# Editing a minibinder against a RelE/StbE family toxin

The target is a bacterial addiction module toxin of the RelE/StbE family. The site considered here is mostly helical, with contributions from strand and loop residues, and it mixes aromatic and aliphatic side chains with lysines and other polar groups.

Target sequence: MLQIHFSKQFKKDYKKILKNKKVLKRLQEVISILAQNKELDKNCYPHFLKGKYQKYQECHVLPDLLLIYRIDNNKLILYLIRISSHSEIFE

The starting minibinder, 67 residues long: QNEAERILSEKFGPEVLTQYQMLRSMLEDIGDEELSERVSKRVLEFTSSEDAFNYLLKAAREIEENQ

Computed backbone of the complex, before any changes:
């Protein structure tokens, strides 16, 4: 099991979605799979970001809801960076 | 803390454990050790993973509302 690090920005993003239990359940499902160092379902479209963010991965919790994360396999840490819509992250 | 996480993982599975870990991180930010201990003890009393998840969600919402 990877230890989970919740970044300050991730916690801010998370607080915005607390009212939607279905979204939270889906998010917790995705996080729990990543924390077990298991592969996500391919319909989550996990992939590495490019350029200066190439250490980070993103996946789709929902079609327009992205989880940005990084896995350090040496320290066994899952870093949760952001959970937000595509427009909020990239615009 | 570690014993609570082990019991939650075995009793309810990784999704409830992850929600518990998130709530503990939020409680660490506000420094409320008394509430943190109460949450740890209370969550273990549930017999249903859905009820445990709902309890943790309600606690997170109350923390956010009081901020």
């Amino acid at each position: 099991m990877l230890q989970i690090h919740f970044s300050k920005q991730f916690k801010k993003d998370y607080k915005k979605i607390l009212k939607n239990k279905k979204v939270l359940k889906r998010l917790q499902e995705v996080i729990s799979i990543l924390a077990q160092n298991k592969e996500l379902d391919k319909n989550c479209y996990p992939h590495f970001l490019k350029g200066k963010y190439q250490k980070y991965q993103e996946c789709h919790v929902l079609p327009d809801l992205l989880l940005i994360y990084r896995i350090d396999n040496n320290k066994l840490i899952l870093y949760l960076i952001r959970i937000s819509s595509h427009s909020e992250i990239f615009e | 803390q570690n014993e609570a996480e082990r019991i939650l993982s075995e009793k309810f599975g990784p999704e409830v454990l992850t929600q518990y870990q998130m709530l503990r991180s939020m409680l660490e930010d506000i420094g409320d050790e008394e509430l943190s201990e109460r949450v740890s003890k209370r969550v273990l009393e549930f017999t249903s993973s859905e009820d445990a998840f709902n309890y943790l969600l309600k606690a997170a919402r109350e923390i956010e509302e009081n901020q």

All structures and outcomes here are computed rather than measured, so each statement about binding is a prediction drawn from a modeled interface.

The binder meets the target through helices 2 and 4. Helix 2 runs from target S32 and Q36 across to F6, K11 and Y14, while helix 4 lies against target L18, L24 and the surrounding lysines. Each variant is made from, and compared with, the best design so far, called the reference. At first this is the starting design.

## M22S

The model rates M22S, in helix 2, far less likely to bind than the reference. The methionine nestles against target F6, F10, K11 and Y14, a largely aromatic patch that suits a flexible, nonpolar side chain. Serine is probably too small and polar to fill that space, although the variant cannot be placed reliably enough to read its contacts. M22 stays.

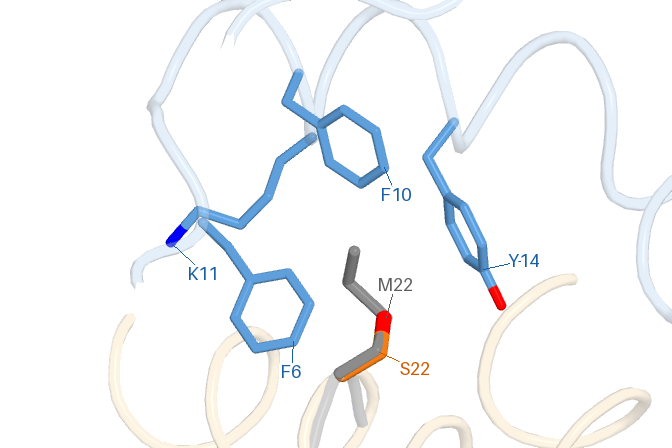
M22S, with the variant laid onto the earlier design's pose, showing the old side chain in gray, the new one in orange and target F6, F10, K11 and Y14 in blue. In every panel, a dashed line is a polar contact in that particular model; the text counts only contacts that most of the models share.

## R61Y

With R61Y in helix 4, predicted binding becomes much less likely. Arginine rests on target L18 and hydrogen-bonds to the backbone of L18 and K19. Tyrosine only leans against K19, and binder E50 also loses its salt bridge to target K25. A rigid ring seems a poor substitute for a long side chain that can donate hydrogen bonds to backbone carbonyls, and the edit is dropped.

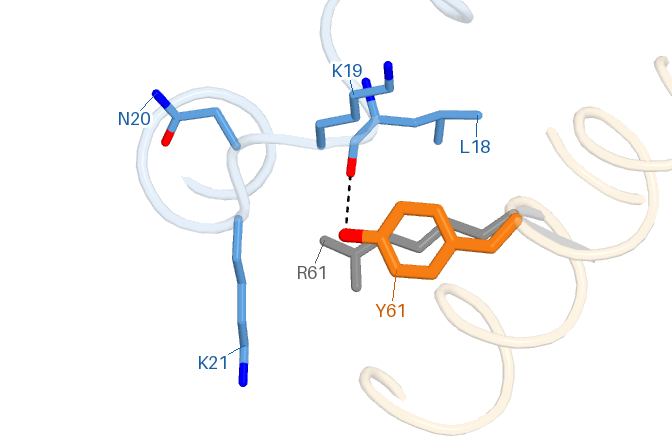
R61Y beside target L18, K19, N20 and K21.

## R61I

R61I leaves the design less likely to bind, by the model. Isoleucine preserves the contact with target L18, which may explain why it costs less than tyrosine, and binder E15 gains a contact with target Q28. Both replacements, however, give up the hydrogen bonds to the target backbone, suggesting that packing is only part of arginine's contribution. R61 is retained.

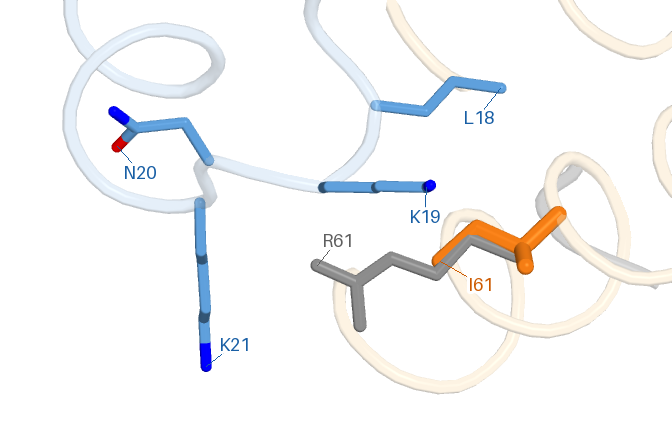
R61I with target L18, K19, N20 and K21.

## E64D

E64D, near the end of helix 4, makes no appreciable difference to the predicted chance of binding. The shorter acid still touches target K15 and L18 but loses glutamate's salt bridge with K15. Elsewhere, binder E15 picks up target Q28, and binder F53 picks up target L24. Either the bridge matters little or these contacts offset its loss. The reference is unchanged.

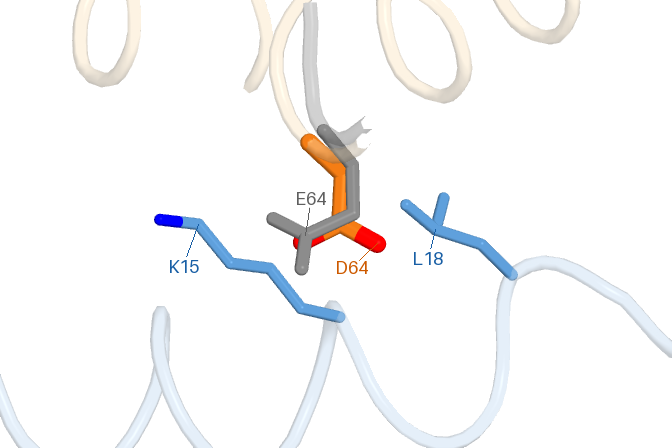
E64D next to target K15 and L18.

## A60E

A60E, also in helix 4, is more likely to bind, by the model. Alanine reaches only target L18, whereas glutamate keeps that contact, lies against target Y14 and hydrogen-bonds to it. The gain plausibly comes from pairing a nonpolar stem for packing with a carboxylate that suits the tyrosine hydroxyl.

Other contacts shift too. Binder F53 gains target L24, binder M22 loses target K11, and target K21 loses its salt bridge with binder E50 and its hydrogen bond with binder N54. A60E is carried forward in the new reference.

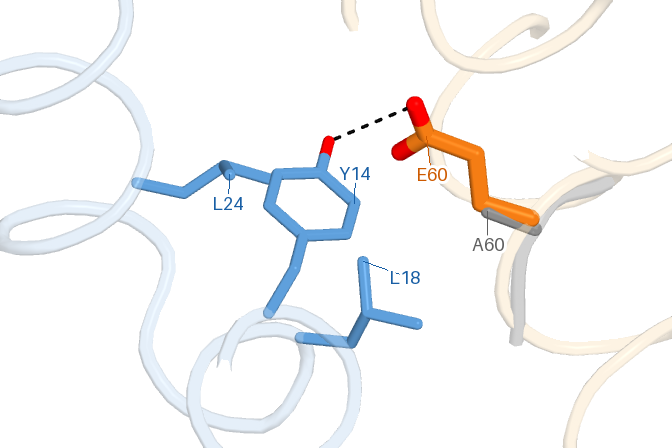
A60E among target Y14, L18 and L24.

## M26Y

Placing M26Y in helix 2 makes binding far less likely in the model. Methionine touches target Y14; tyrosine touches K11, Y14 and K15 and adds a hydrogen bond to the K11 backbone. These richer contacts do not explain the result, though the bulky ring may be awkward to accommodate. The reference keeps M26.

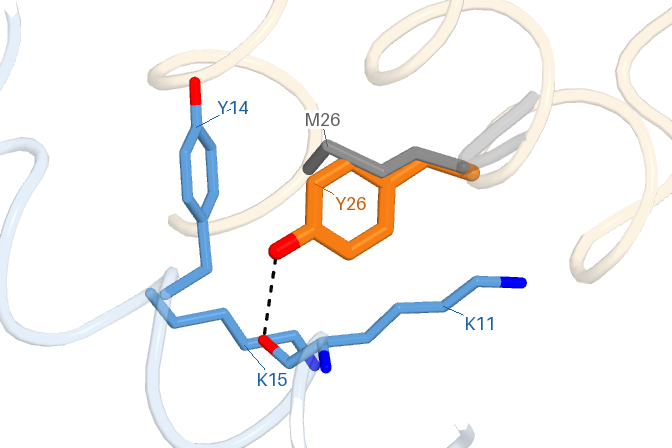
M26Y alongside target K11, Y14 and K15.

## E15V

The model finds the helix 2 variant E15V more likely to bind. Glutamate sits against target E29, bringing negative charges close together. Valine removes that pairing and fits against target Q28 and E29. Nearby, binder T18 gains contacts with target I4 and S32 and a hydrogen bond to Q28. Relief of repulsion and closer seating of the helix may both contribute. The reference now carries E15V+A60E.

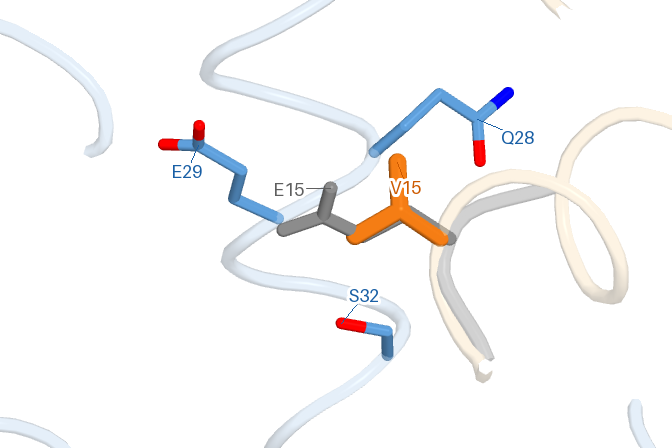
E15V facing target Q28, E29 and S32.

## Q19N

Shortening a helix 2 amide with Q19N lowers the predicted likelihood of binding. Glutamine lies against target Q28 and shares a backbone hydrogen bond with it. Asparagine still touches and hydrogen-bonds to Q28, but binder T18 loses its own bond to Q28 and its contacts with target I4 and S32. The cost may therefore arise through the neighboring residue. Q19 stays.

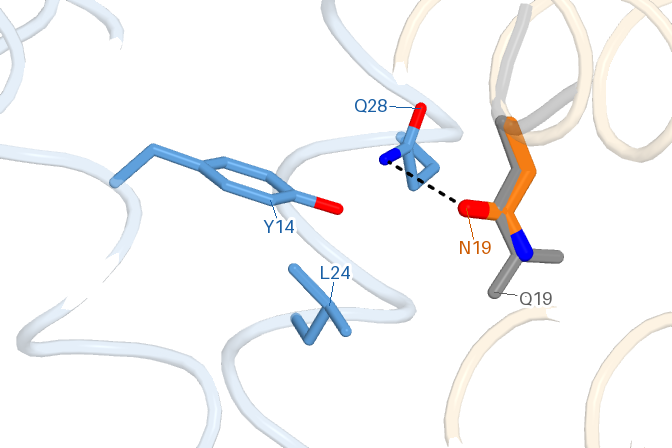
Q19N near target Y14, L24 and Q28.

## Q21L

Q21L is about as likely to bind as the reference, by the model. Glutamine and leucine both rest against target F6 from this position in helix 2. A nonpolar side chain is a natural partner for an aromatic ring, but here it reaches nothing new and offers no evident advantage. The edit is not adopted.

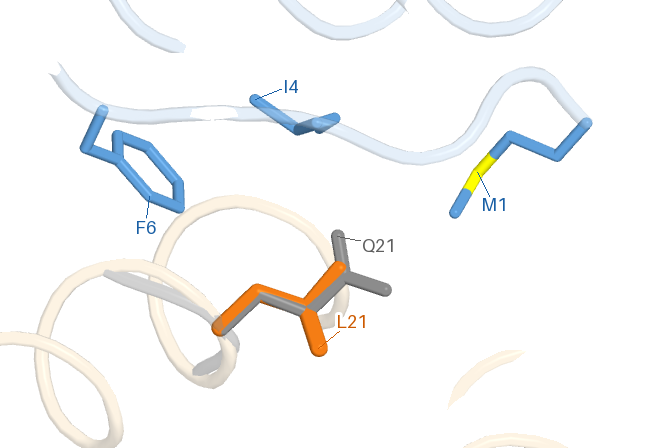
Q21L with target M1, I4 and F6.

## Q19L

The modeled chance of binding holds roughly steady with Q19L. Leucine stays against target Q28 without the backbone hydrogen bond. Binder M22 also loses target F10, binder M26 loses target Y14, and binder E50 loses its salt bridge to target K21, which is present again in the current reference. Since leucine is tolerated and asparagine is less so, shape may matter more than an amide at this position. The reference remains as it was.

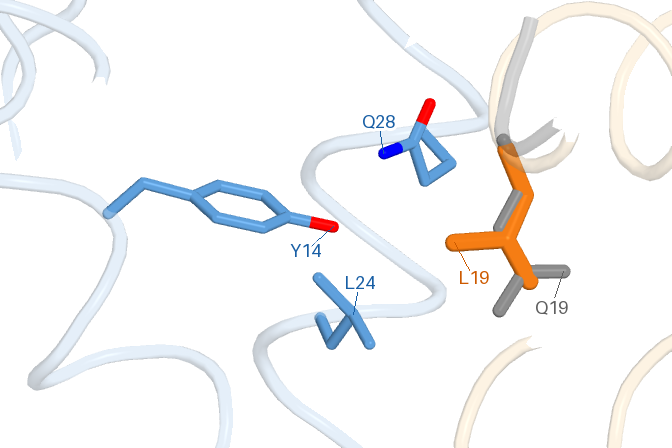
Q19L beside target Y14, L24 and Q28.

## L57E

L57E, in helix 4, is far less likely to bind according to the model. Like leucine, glutamate contacts target K21 and L24, but it brings a charge against nonpolar surface and forms no salt bridge with the lysine. Stripping water from that carboxylate is probably costly.

Binder T18 and Q19 also lose their hydrogen bonds to target Q28, and T18 leaves target S32. A new contact from binder V15 to S32 and a salt bridge from binder E64 to target K15 do not compensate, so L57 stays.

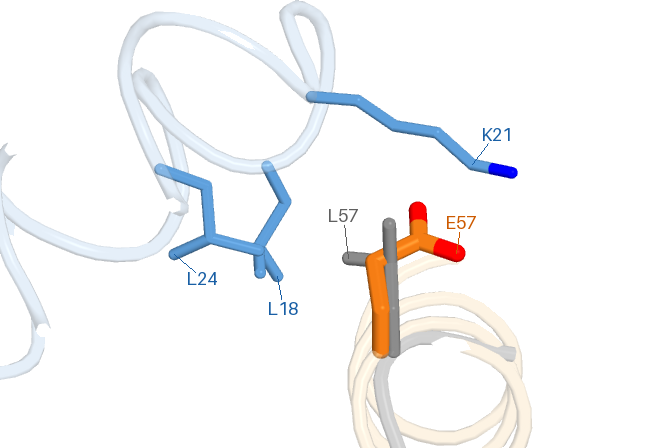
L57E among target L18, K21 and L24.

## V15N

Binding is predicted to be less likely with V15N. Asparagine trades valine's packing against target Q28 and E29 for a hydrogen bond to target S32, while binder T18 loses the contacts that arrived with valine. Asparagine is also neutral, so the comparison suggests that valine's nonpolar shape contributes something beyond the removal of charge. V15 is kept.

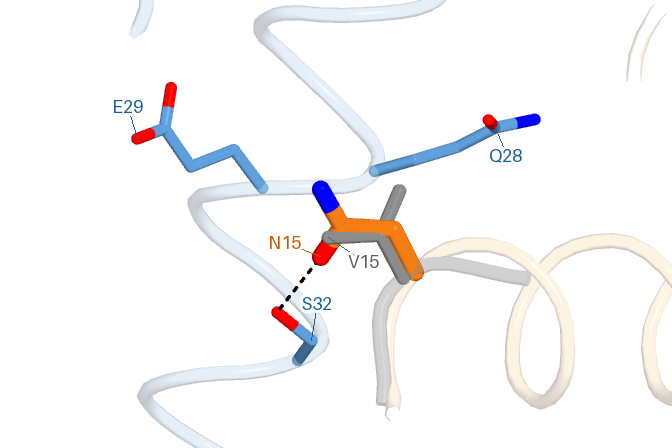
V15N facing target Q28, E29 and S32.

## E64D on the E15V+A60E reference

In this background, E64D again leaves the design about equally likely to bind, by the model. The reference glutamate now touches target K15 without a salt bridge, and aspartate touches K15 and L18. The similar outcome in both backgrounds suggests that the length of this acid matters little. E64 remains.

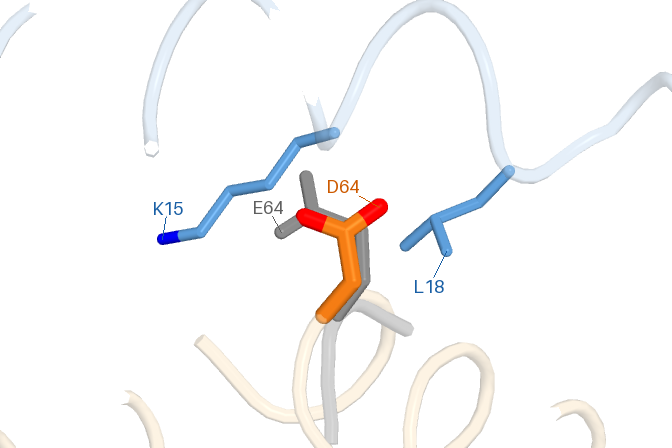
E64D in the E15V+A60E background, with target K15 and L18.

## L17I

The model judges L17I, in helix 2, less likely to bind. Both isomers touch target M1, so the contacts offer no explanation. Isoleucine branches closer to the backbone and generally suits helices less well than leucine, which is one possible cause. The edit is set aside.

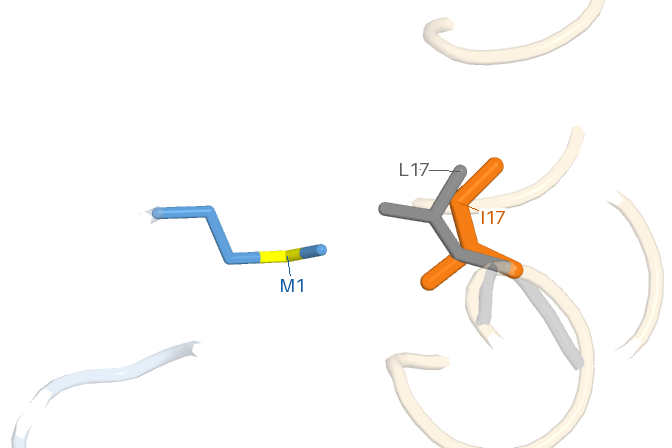
L17I next to target M1.

## E50I

E50I reduces the modeled likelihood of binding. From helix 4, glutamate forms salt bridges with target K21 and K25, whereas isoleucine makes no lasting contact with the target. Binder E64 gains a salt bridge to target K15, and binder Q19 loses its backbone hydrogen bond with target Q28. The missing charge beside the lysines is the likeliest cause, and E50 stays.

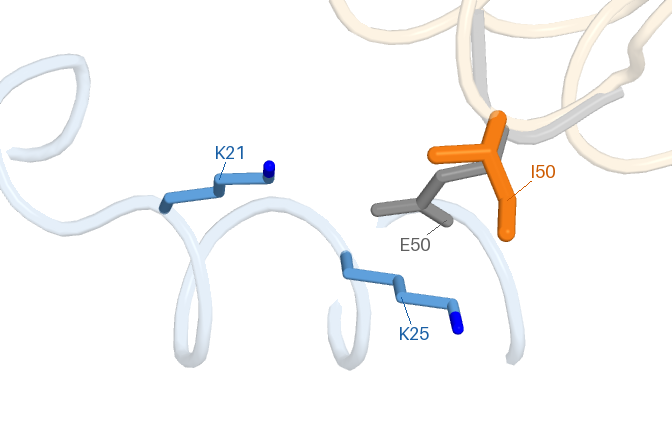
E50I near target K21 and K25.

## S25R

S25R, in helix 2, is much less likely to bind, by the model. Serine tucks against target F6 and hydrogen-bonds to target K11. Arginine finds no consistent partner on the target, and the binder settles in a different pose. A long, positive side chain probably fits poorly in a serine-sized space beside a lysine, though this variant cannot separate size from charge. The reference keeps S25.

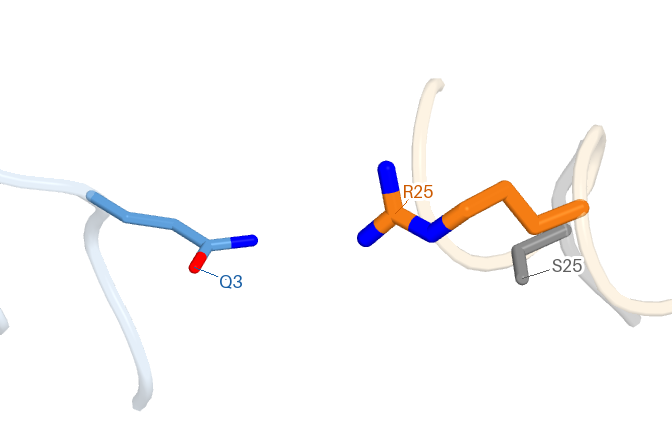
S25R, with the old binder laid onto the new pose and target Q3 drawn.

## E50D

With E50D, the model sees essentially the same chance of binding. Aspartate holds the salt bridge to target K25 while giving up the one to K21. Set beside E50I, this suggests that an acid is useful here but need not reach both lysines. The reference does not change.

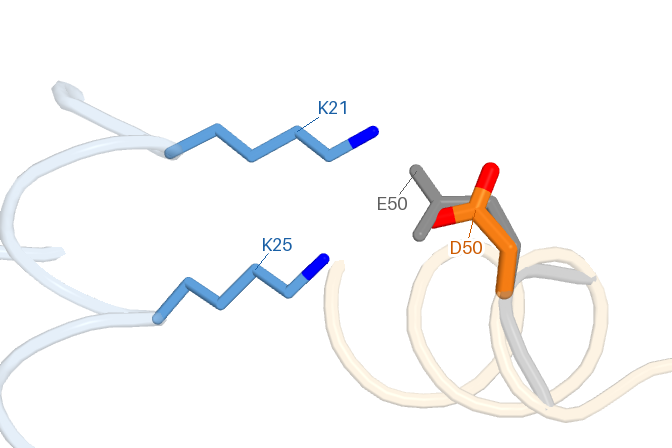
E50D with target K21 and K25.

## L57G

L57G makes binding far less likely in the model. Leucine lies against target K21 and L24, while glycine, with no side chain, maintains no contact with the target. Binder T18 also loses target I4 and S32 and its hydrogen bond to Q28. Glycine may loosen helix 4, but the similarly large cost of L57E suggests that this position needs nonpolar bulk. L57 is retained.

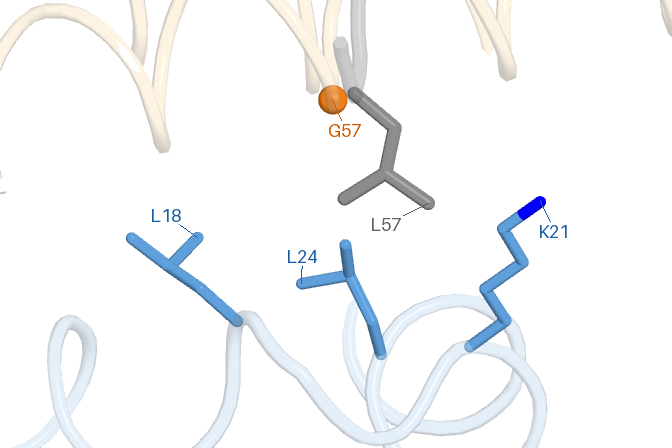
L57G among target L18, K21 and L24.

## E15V+A60E

The best design overall carries E15V+A60E and is far more likely to bind than the starting design, by the model.

Final sequence: QNEAERILSEKFGPVVLTQYQMLRSMLEDIGDEELSERVSKRVLEFTSSEDAFNYLLKAEREIEENQ

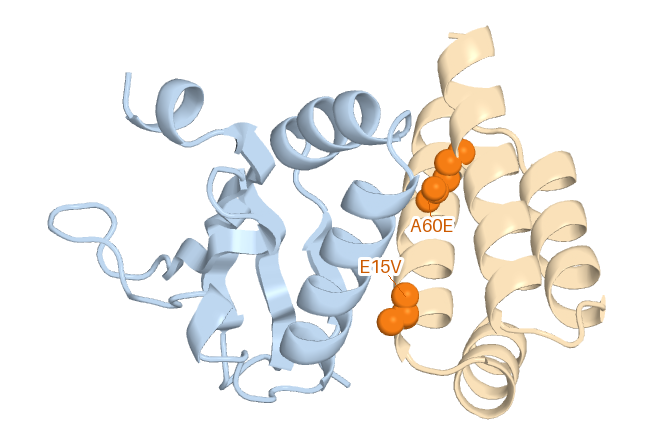
The whole final complex, with the target in pale blue, the binder in pale orange and the side chains of E15V+A60E as orange spheres.

## What this target wants from a binder

The predictions favor a nonpolar anchor on each contacting helix: binder M22 in the patch formed by target F6, F10 and Y14, and binder L57 against target K21 and L24. Near the first anchor, they prefer a small serine to arginine at binder position 25, and a flexible methionine to tyrosine at 26. Earlier in helix 2, they favor a compact, nonpolar valine at 15, facing target Q28 and E29, and leucine over isoleucine at 17.

Around the anchors, the model prefers polar side chains with matching partners. Binder E60 reaches target Y14, binder R61 hydrogen-bonds to the backbone of target L18, and either acid at binder position 50 pairs with target K25. There is some latitude elsewhere in the binder, with leucine tolerated at 19 or 21 and aspartate at 64.

The predictions argue against shrinking either anchor, placing an acid at binder position 57 or opposite target E29, using asparagine at 15 or 19, and trading the polar contacts at 50 or 61 for nonpolar or aromatic bulk.